# A nanobody against an LSM domain-containing protein from Hexamita inflata

A site built from both helices and a β-strand poses a mixed chemical problem: greasy side chains must be covered, while polar groups that lose their water need new partners. The site studied here, on an LSM domain-containing protein from Hexamita inflata, presented that problem to a 113-residue nanobody.

Target sequence: MKLLSFLQGLKNQRVKIELKSHYVIEGTVSNVDAYMNVFLLNATIFNNGNELQKVDTIAIRGSTIADVQFSDDFNVDLYLSKAYSKEQAKQK

Starting nanobody: DVQLVESGGGLVQPGGSLRLSCAASESISSDTLIAWYRQGPGEQRELVAVITDEGMGFYADSVKGRFTISRDNAKNMVYLLMSNLRPEDTAVYYCNRDPDGPWGQGTQVTVSS

Modelled complex:
């Protein structure tokens, strides 16, 4: 799977994104576009562990991302197992 | 089916480092995501890190800043560099590309003084 496809799989998941600038942005992924811009809803911006501000929406360029920390709710197995994902979709 | 074989585990002191290796039996294509998991004694298997075909790592909260996942597609290898190891990192470590498929034997990491 390509990075873009994996990032798009995070849609509707709450994530913590660390930028190369060391800012951290925590929010819910609403969209990832073809240029790897990650759009977060209800985001909180941190610097050095301190909350700087909350914003309703923010766009993050993929090239600025150093790491993505995912929450316990993210079901990675769905994105690793294509057969499993197709089977679950058919059961709906 | 691609078989993945884990190696590189061992006994290490707290604060130490190890590099785990995941060798694939076939070429790792650009469409393949590889994940490292671990299972401690009496615990459920938990996800540690994922690497994309472009080399970006995704990390569970418990290992961020201490572990680095990387890959060498020419050698069909994925690595997990573990640093600042703690007793809580003691587990059997597995690499996998399809959680519905068979799991390898894993490689034991023991962090003890």
């Amino acid at each position: 799977m390509k990075l873009l496809s994996f990032l798009q799989g995070l849609k509707n998941q709450r994530v913590k994104i660390e930028l190369k600038s060391h800012y951290v942005i925590e929010g819910t992924v609403s969209n990832v576009d073809a240029y790897m811009n990650v759009f977060l809803l209800n985001a909180t911006i941190f610097n050095n562990g301190n909350e700087l501000q909350k914003v309703d929406t923010i766009a993050i360029r993929g090239s600025t991302i150093a790491d993505v920390q995912f929450s316990d709710d993210f079901n990675v197995d769905l994105y690793l197992s294509k057969a499993y994902s197709k089977e679950q979709a058919k059961q709906k | 089916d691609v078989q993945l074989v884990e190696s590189g585990g061992g006994l290490v002191q707290p604060g130490g480092s190890l590099r785990l290796s995941c060798a694939a039996s076939e070429s790792i294509s650009s469409d393949t995501l590889i994940a490292w998991y671990r299972q401690g004694p009496g615990e459920q298997r938990e996800l540690v890190a994922v690497i994309t075909d472009e080399g970006m790592g995704f990390y569970a909260d418990s290992v961020k800043g201490r572990f680095t996942i990387s890959r060498d597609n020419a050698k069909n290898m994925v690595y997990l560099l573990m640093s600042n190891l703690r007793p809580e990192d003691t587990a059997v470590y597995y690499c996998n590309r399809d959680p519905d498929g068979p799991w390898g034997q894993g490689t034991q990491v023991t962090v003890s003084s």

Numbering runs sequentially along each chain and follows no antibody scheme. All structures were modelled, and every effect on binding was computed rather than measured. Each mutant was made from, and compared with, the best design up to that point, called the working design.

In the starting model, the binder's CDR2 residue F58 lay against target L3, F6 and L7 in the N-terminal helix and V68 and F70 in the strand. Binder L47, in the framework, covered target F70 and V76, while P99 in CDR3 met the target's later helix at D77, L80 and S81.

## The periphery of the site

The first mutant, M56->R in CDR2, was predicted to bind more weakly. Methionine had only grazed target I65, and with arginine the complex could not be modelled reliably. A charged side chain may be a poor neighbour for this nonpolar residue.

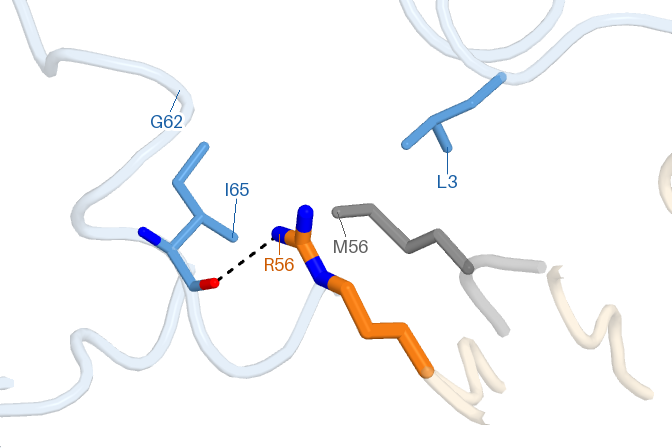
M56->R near target L3, G62 and I65, with the old side chain in gray, the new one in orange and target residues in blue. Only one of the repeated predictions is pictured each time, with dashes for its possible hydrogen bonds; the description keeps to bonds found in a majority of the models.

The pair S30->G + M56->I was predicted to be neutral. Position 30, in CDR1, had no lasting contact in either form, while isoleucine settled against target I65. Elsewhere, binder S62 gained a hydrogen bond to target D72 and binder Y37 lost one to target D77, so gains and losses may have cancelled. The working design stayed unchanged.

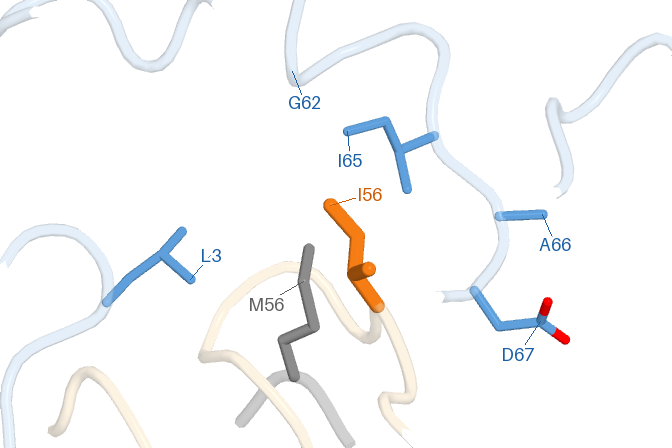
M56->I beside target L3, I65, A66 and D67.

With L33->Q + D100->N, predicted binding was weaker. L33 in CDR1 had rested on target F6 and L80, and D100 in CDR3 had hydrogen-bonded to target S81. The mutant gave no dependable model. Placing a polar amide against hydrophobic residues is a plausible cost, although the swaps were not separated.

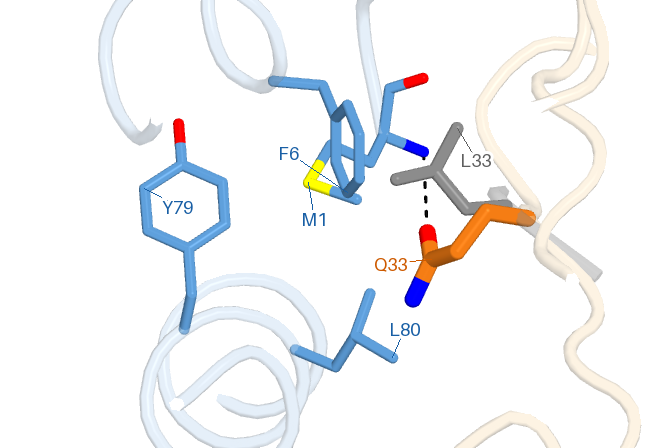
L33->Q among target M1, F6, Y79 and L80.

S30->G alone was predicted to be neutral and was not kept. Neither residue engaged the target persistently. This suggests that M56->I had also been close to neutral in the earlier pair.

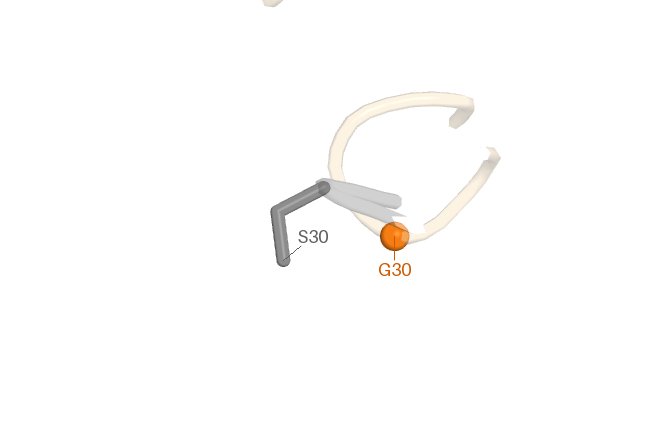
S30->G, with the old binder laid onto the new pose and no target residue close enough to draw.

## CDR2 and the target strand

The predicted effect of G57->T + Y59->Q was positive, and this mutant became the working design. Glycine had hardly reached target D67 and V68, whereas threonine paired its backbone with target A66 and V68 and hydrogen-bonded to D67. Glutamine kept the tyrosine's backbone bond to V68, added one to F70, and hydrogen-bonded to D67 where the ring had simply leaned on it.

Threonine favors extended backbones, so it may have helped CDR2 lie along the target strand, but neither swap was tested alone. The improvement came despite the loss of the salt bridge from binder K64 to target E18 and the hydrogen bond from binder Y37 to target D77.

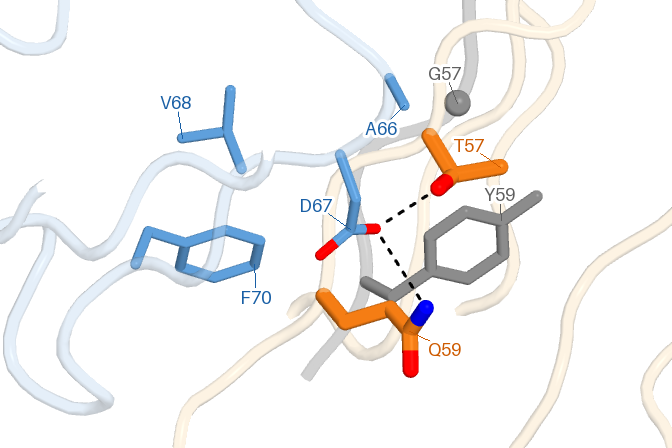
G57->T + Y59->Q along target A66, D67, V68 and F70.

T57->I + F58->Y was predicted to be strongly deleterious. No trustworthy arrangement of the chains emerged. Isoleucine removed the hydroxyl available to target D67, and tyrosine brought a hydroxyl into the greasy surroundings of F58, which now included target L10. Either could have been responsible.

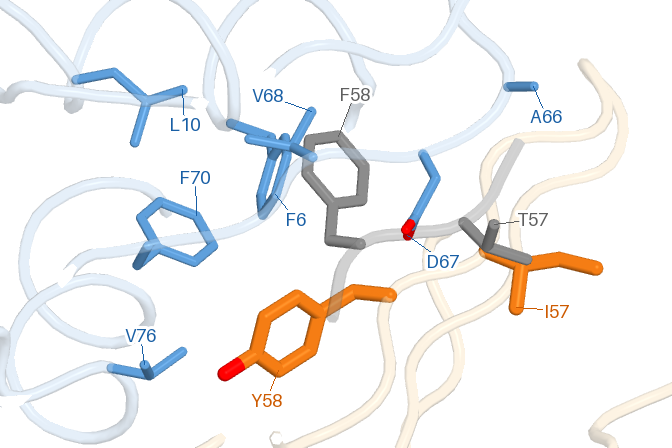
T57->I + F58->Y near target F6, L10, D67, V68 and F70.

## The N-terminal helix and the adjoining hydrophobic patch

Predicted binding was much weaker for T52->I + D98->E. T52, in CDR2, had touched target L3, while D98 in CDR3 had no regular partner. The mutant's placement was uncertain, leaving it only an inference that isoleucine was too bulky beside L3.

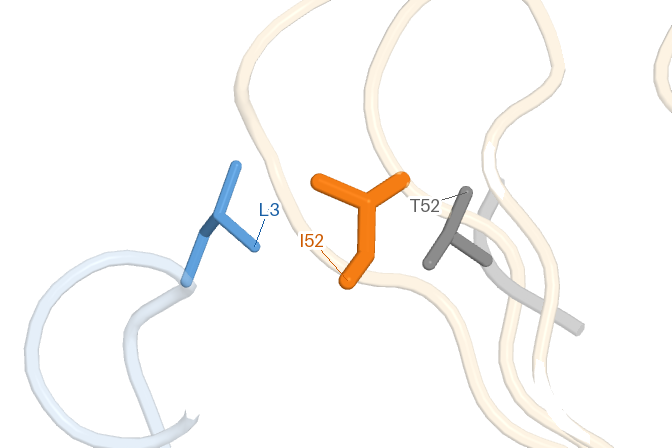
T52->I next to target L3.

The single swap F58->W was expected to give a much weaker binder. Phenylalanine had fitted among target L3, F6, L7, L10, V68 and F70, and tryptophan yielded no credible complex. The larger indole probably exceeded the space between helix and strand.

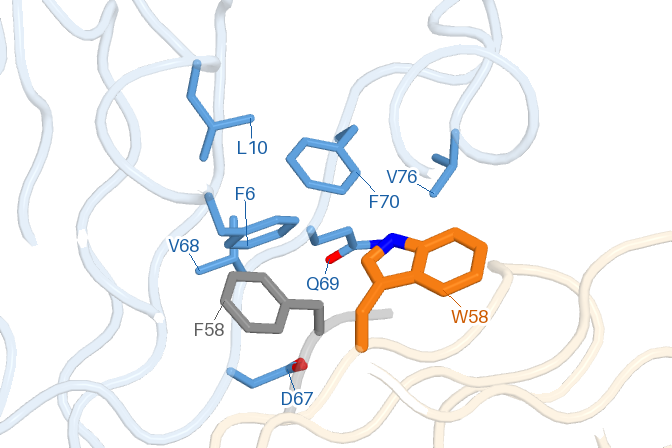
F58->W among target F6, L10, V68, F70 and V76.

For D31->F + T52->I, the predicted effect was strongly negative. D31, in CDR1, had merely brushed target M1 and K2, and the mutant could not be positioned with confidence. The recurrence of this result with T52->I cast suspicion on the isoleucine near target L3 without isolating it.

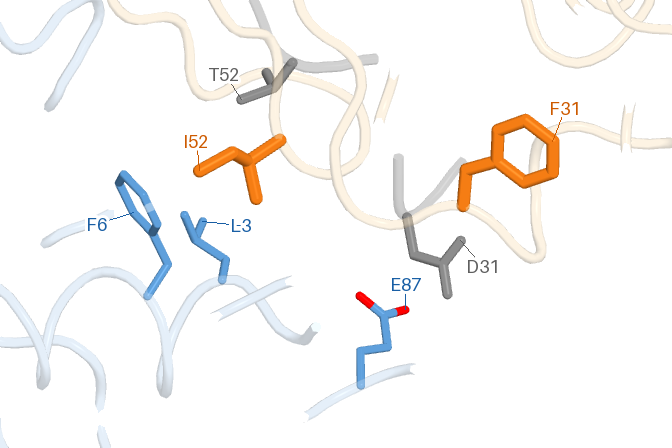
D31->F + T52->I with target L3, F6 and E87.

F58->V + D98->F was predicted to bind far more weakly, and its model was unreliable. Valine is hydrophobic but probably too short to span the helix and strand residues that phenylalanine reached. D98 had no stable contact to lose, though an aromatic ring there may have carried its own cost.

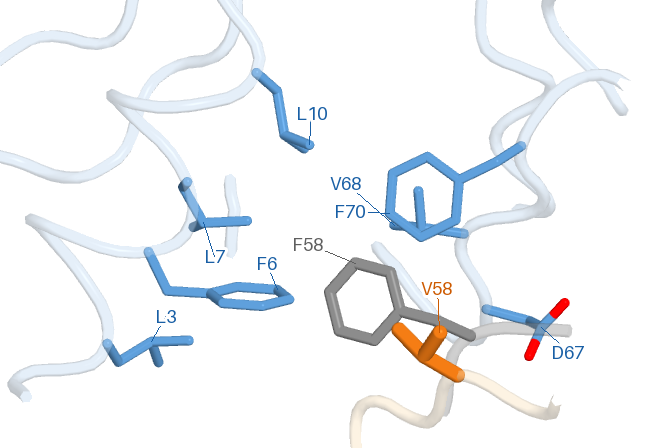
F58->V facing target L3, F6, L7, L10, V68 and F70.

T32->M + F58->W was predicted to be highly deleterious. T32 in CDR1 had only skimmed target M1, and no convincing complex was obtained. Because tryptophan alone had done the same, little could be learned about the methionine.

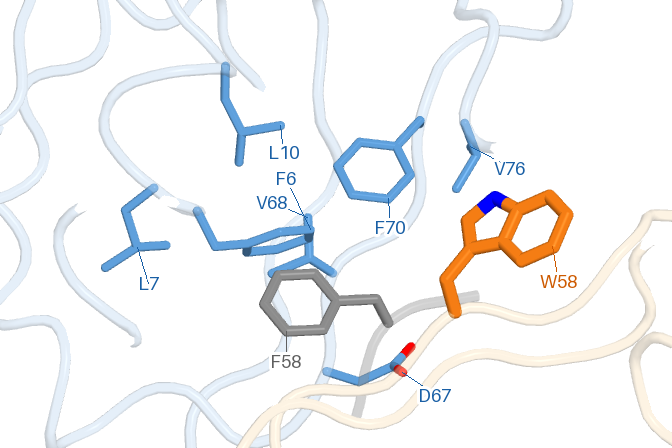
F58->W, from the double mutant, near target F6, L7, L10, V68 and F70.

T52->S was predicted to bind much more tightly and was carried forward. Serine retained the contact with target L3 despite having one methyl group fewer. Meanwhile, binder D31 formed a salt bridge with target K2, and binder T57 gained a hydrogen bond to the backbone of target A66. The smaller residue may have let the neighbouring loops seat more closely, a reading consistent with both T52->I mutants.

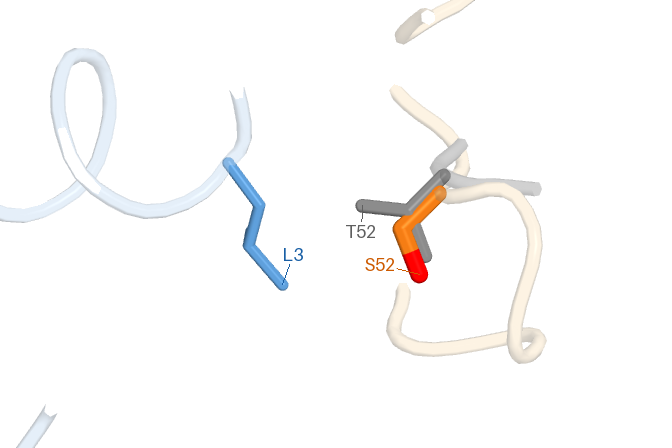
T52->S next to target L3.

## The target's N-terminus and the surrounding loop contacts

L33->P + R97->Y was expected to be a far weaker binder. In the working design, L33 shared a backbone hydrogen bond with target M1 and lay against M1, K2, L3 and F6, while R97 in CDR3 scarcely met M1. The mutant had no well-defined binding mode. Proline lacks an amide hydrogen and restricts the backbone, so it may have disrupted this contact, though the tyrosine could have contributed.

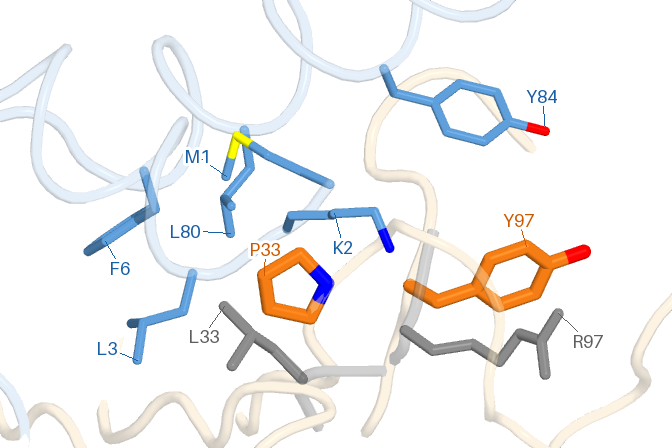
L33->P + R97->Y near target M1, K2, L3, F6, L80 and Y84.

On its own, F58->Y had a large negative predicted effect. The binder moved, and tyrosine lay against target F70 and V76, having left L3, F6, L7, L10 and V68. The salt bridge from binder D31 to target K2 also disappeared. A single added hydroxyl thus sufficed, presumably because the hydrophobic patch offered it neither room nor a partner.

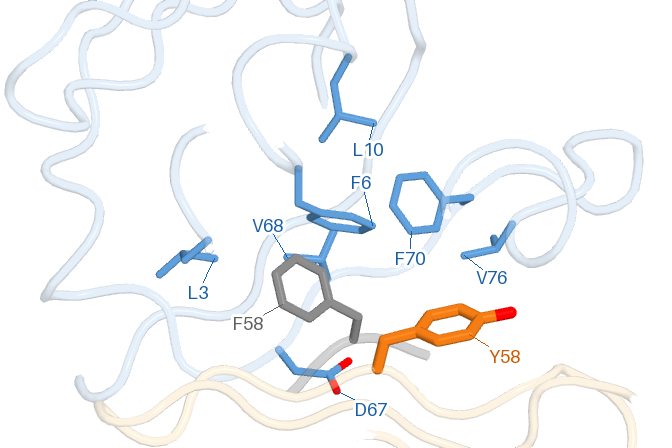
F58->Y with target L3, F6, L10, V68, F70 and V76.

Predicted binding fell to a much weaker level with V50->Y + Q59->F. Valine in CDR2 had contacted target F6, and tyrosine reached L80 as well, but the binder was displaced. Phenylalanine at 59 made only glancing contact with target D67, and the backbone bonds to V68 and F70 were gone. Bulk at position 50 might have levered CDR2 off the strand, although the swaps cannot be disentangled.

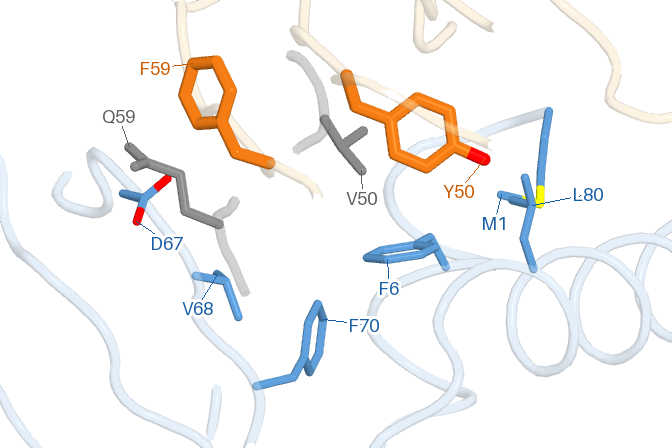
V50->Y + Q59->F near target F6, D67, V68, F70 and L80.

G55->I + F58->P was predicted to be severely deleterious. G55 in CDR2 had made marginal contact with target A66, and the mutant could not be placed reliably. Proline removed the aromatic ring and probably distorted the segment paired with the target strand, while losing glycine may have strained the loop.

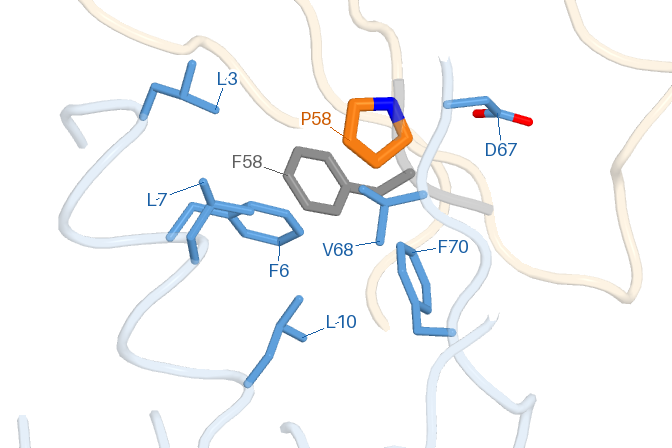
F58->P opposite target L3, F6, L7, L10, V68 and F70.

The mutant L33->P + T57->V was predicted to bind much more weakly, with no dependable structure. Valine resembles threonine in shape but lacks a hydroxyl to offer target D67 or the backbone of A66. Proline again replaced the leucine that held the target's N-terminus, so blame could not be assigned to either swap.

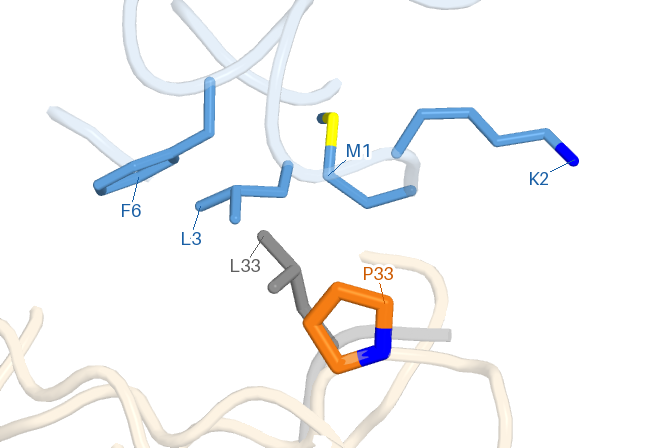
L33->P near target M1, K2, L3 and F6, with the mutant laid onto the earlier design's pose.

## The later helix and the ends of the interface

F58->Y + D98->N was expected to be a much weaker binder. Unlike the aspartate, asparagine engaged target Y84, both lying against it and hydrogen-bonding to it. However, the binder shifted, Y58 was again confined to target F70 and V76, and binder L47 and V50 lost target F6. The new peripheral contact apparently could not offset the disturbed centre.

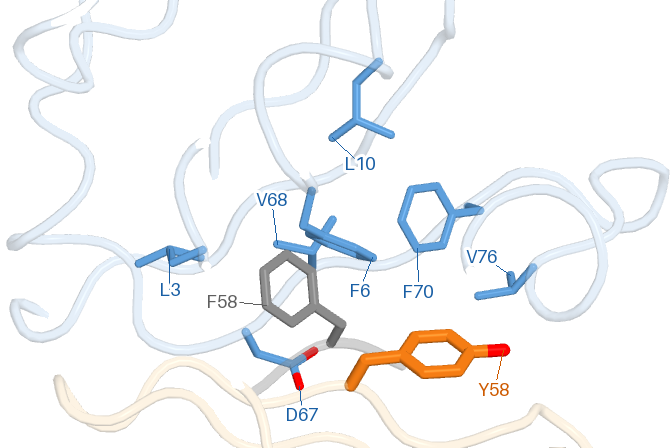
F58->Y, from the double mutant, with target L3, F6, L10, V68, F70 and V76.

T32->D + Q59->Y was predicted to be beneficial and became the working design. Aspartate, like threonine, only grazed target M1. The restored tyrosine traded the hydrogen bond to target D67 for a packing contact and kept the backbone bonds to V68 and F70. Binder D98 and D100 came to rest against target Y84 and S81, respectively, while binder D31 lost its salt bridge to target K2. These contacts do not clearly explain the gain or show which swap produced it.

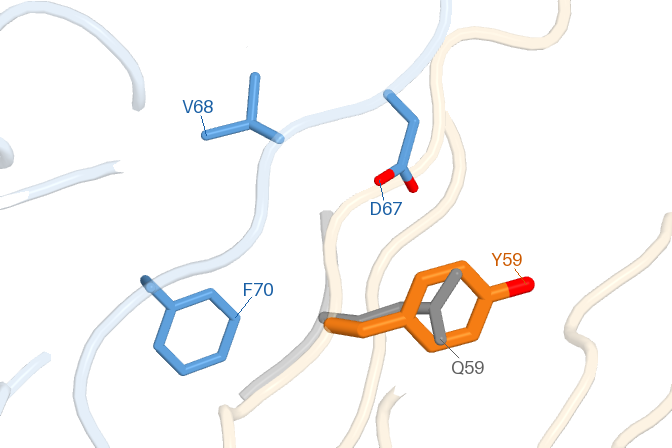
Q59->Y along target D67, V68 and F70.

## What the target asks of a binder

This last mutant was the best design overall, with a confidently modelled interface and much stronger predicted binding than the start. Its net changes were T32->D, T52->S and G57->T.

Final nanobody: DVQLVESGGGLVQPGGSLRLSCAASESISSDDLIAWYRQGPGEQRELVAVISDEGMTFYADSVKGRFTISRDNAKNMVYLLMSNLRPEDTAVYYCNRDPDGPWGQGTQVTVSS

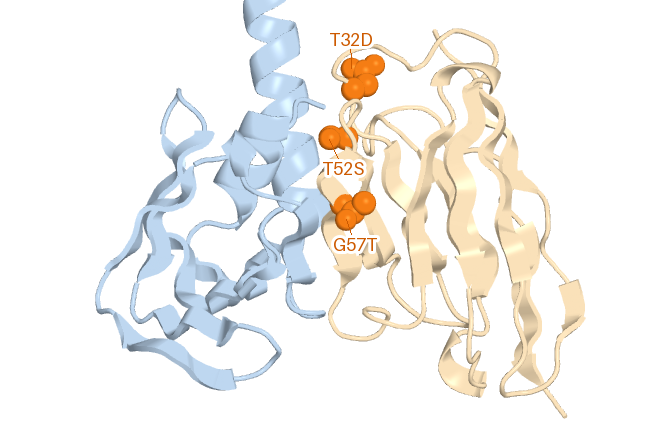
The final complex, with the target in pale blue, the binder in pale orange and side chains that differ from the start as orange spheres.

The predictions favor phenylalanine at binder position 58, bridging target L3, F6 and L7 to V68 and F70. Binder L33, L47 and V50 extend this hydrophobic cover around target F6. Position 52 is best kept small, with serine beside target L3, and position 56 accepts methionine or isoleucine near target I65.

Along the strand, the models favor backbone pairing from binder positions 57 and 59 to target A66, V68 and F70. Threonine at 57 also supplies a hydrogen bond to target D67, and either tyrosine or glutamine at 59 supports the pairing. At the edges of the final model, binder D61, S62 and K64 make polar contacts with target Q69, D72 and D67, while CDR3 residues 98 to 100 meet target L80, S81 and Y84.

The clearest swaps to avoid are tyrosine or tryptophan at 58 and arginine at 56, each predicted to be deleterious alone. On the less direct evidence of double mutants, the predictions also disfavor valine or proline at 58, isoleucine at 52, glutamine or proline at 33, loss of the hydroxyl at 57, and tyrosine at 50 combined with phenylalanine at 59.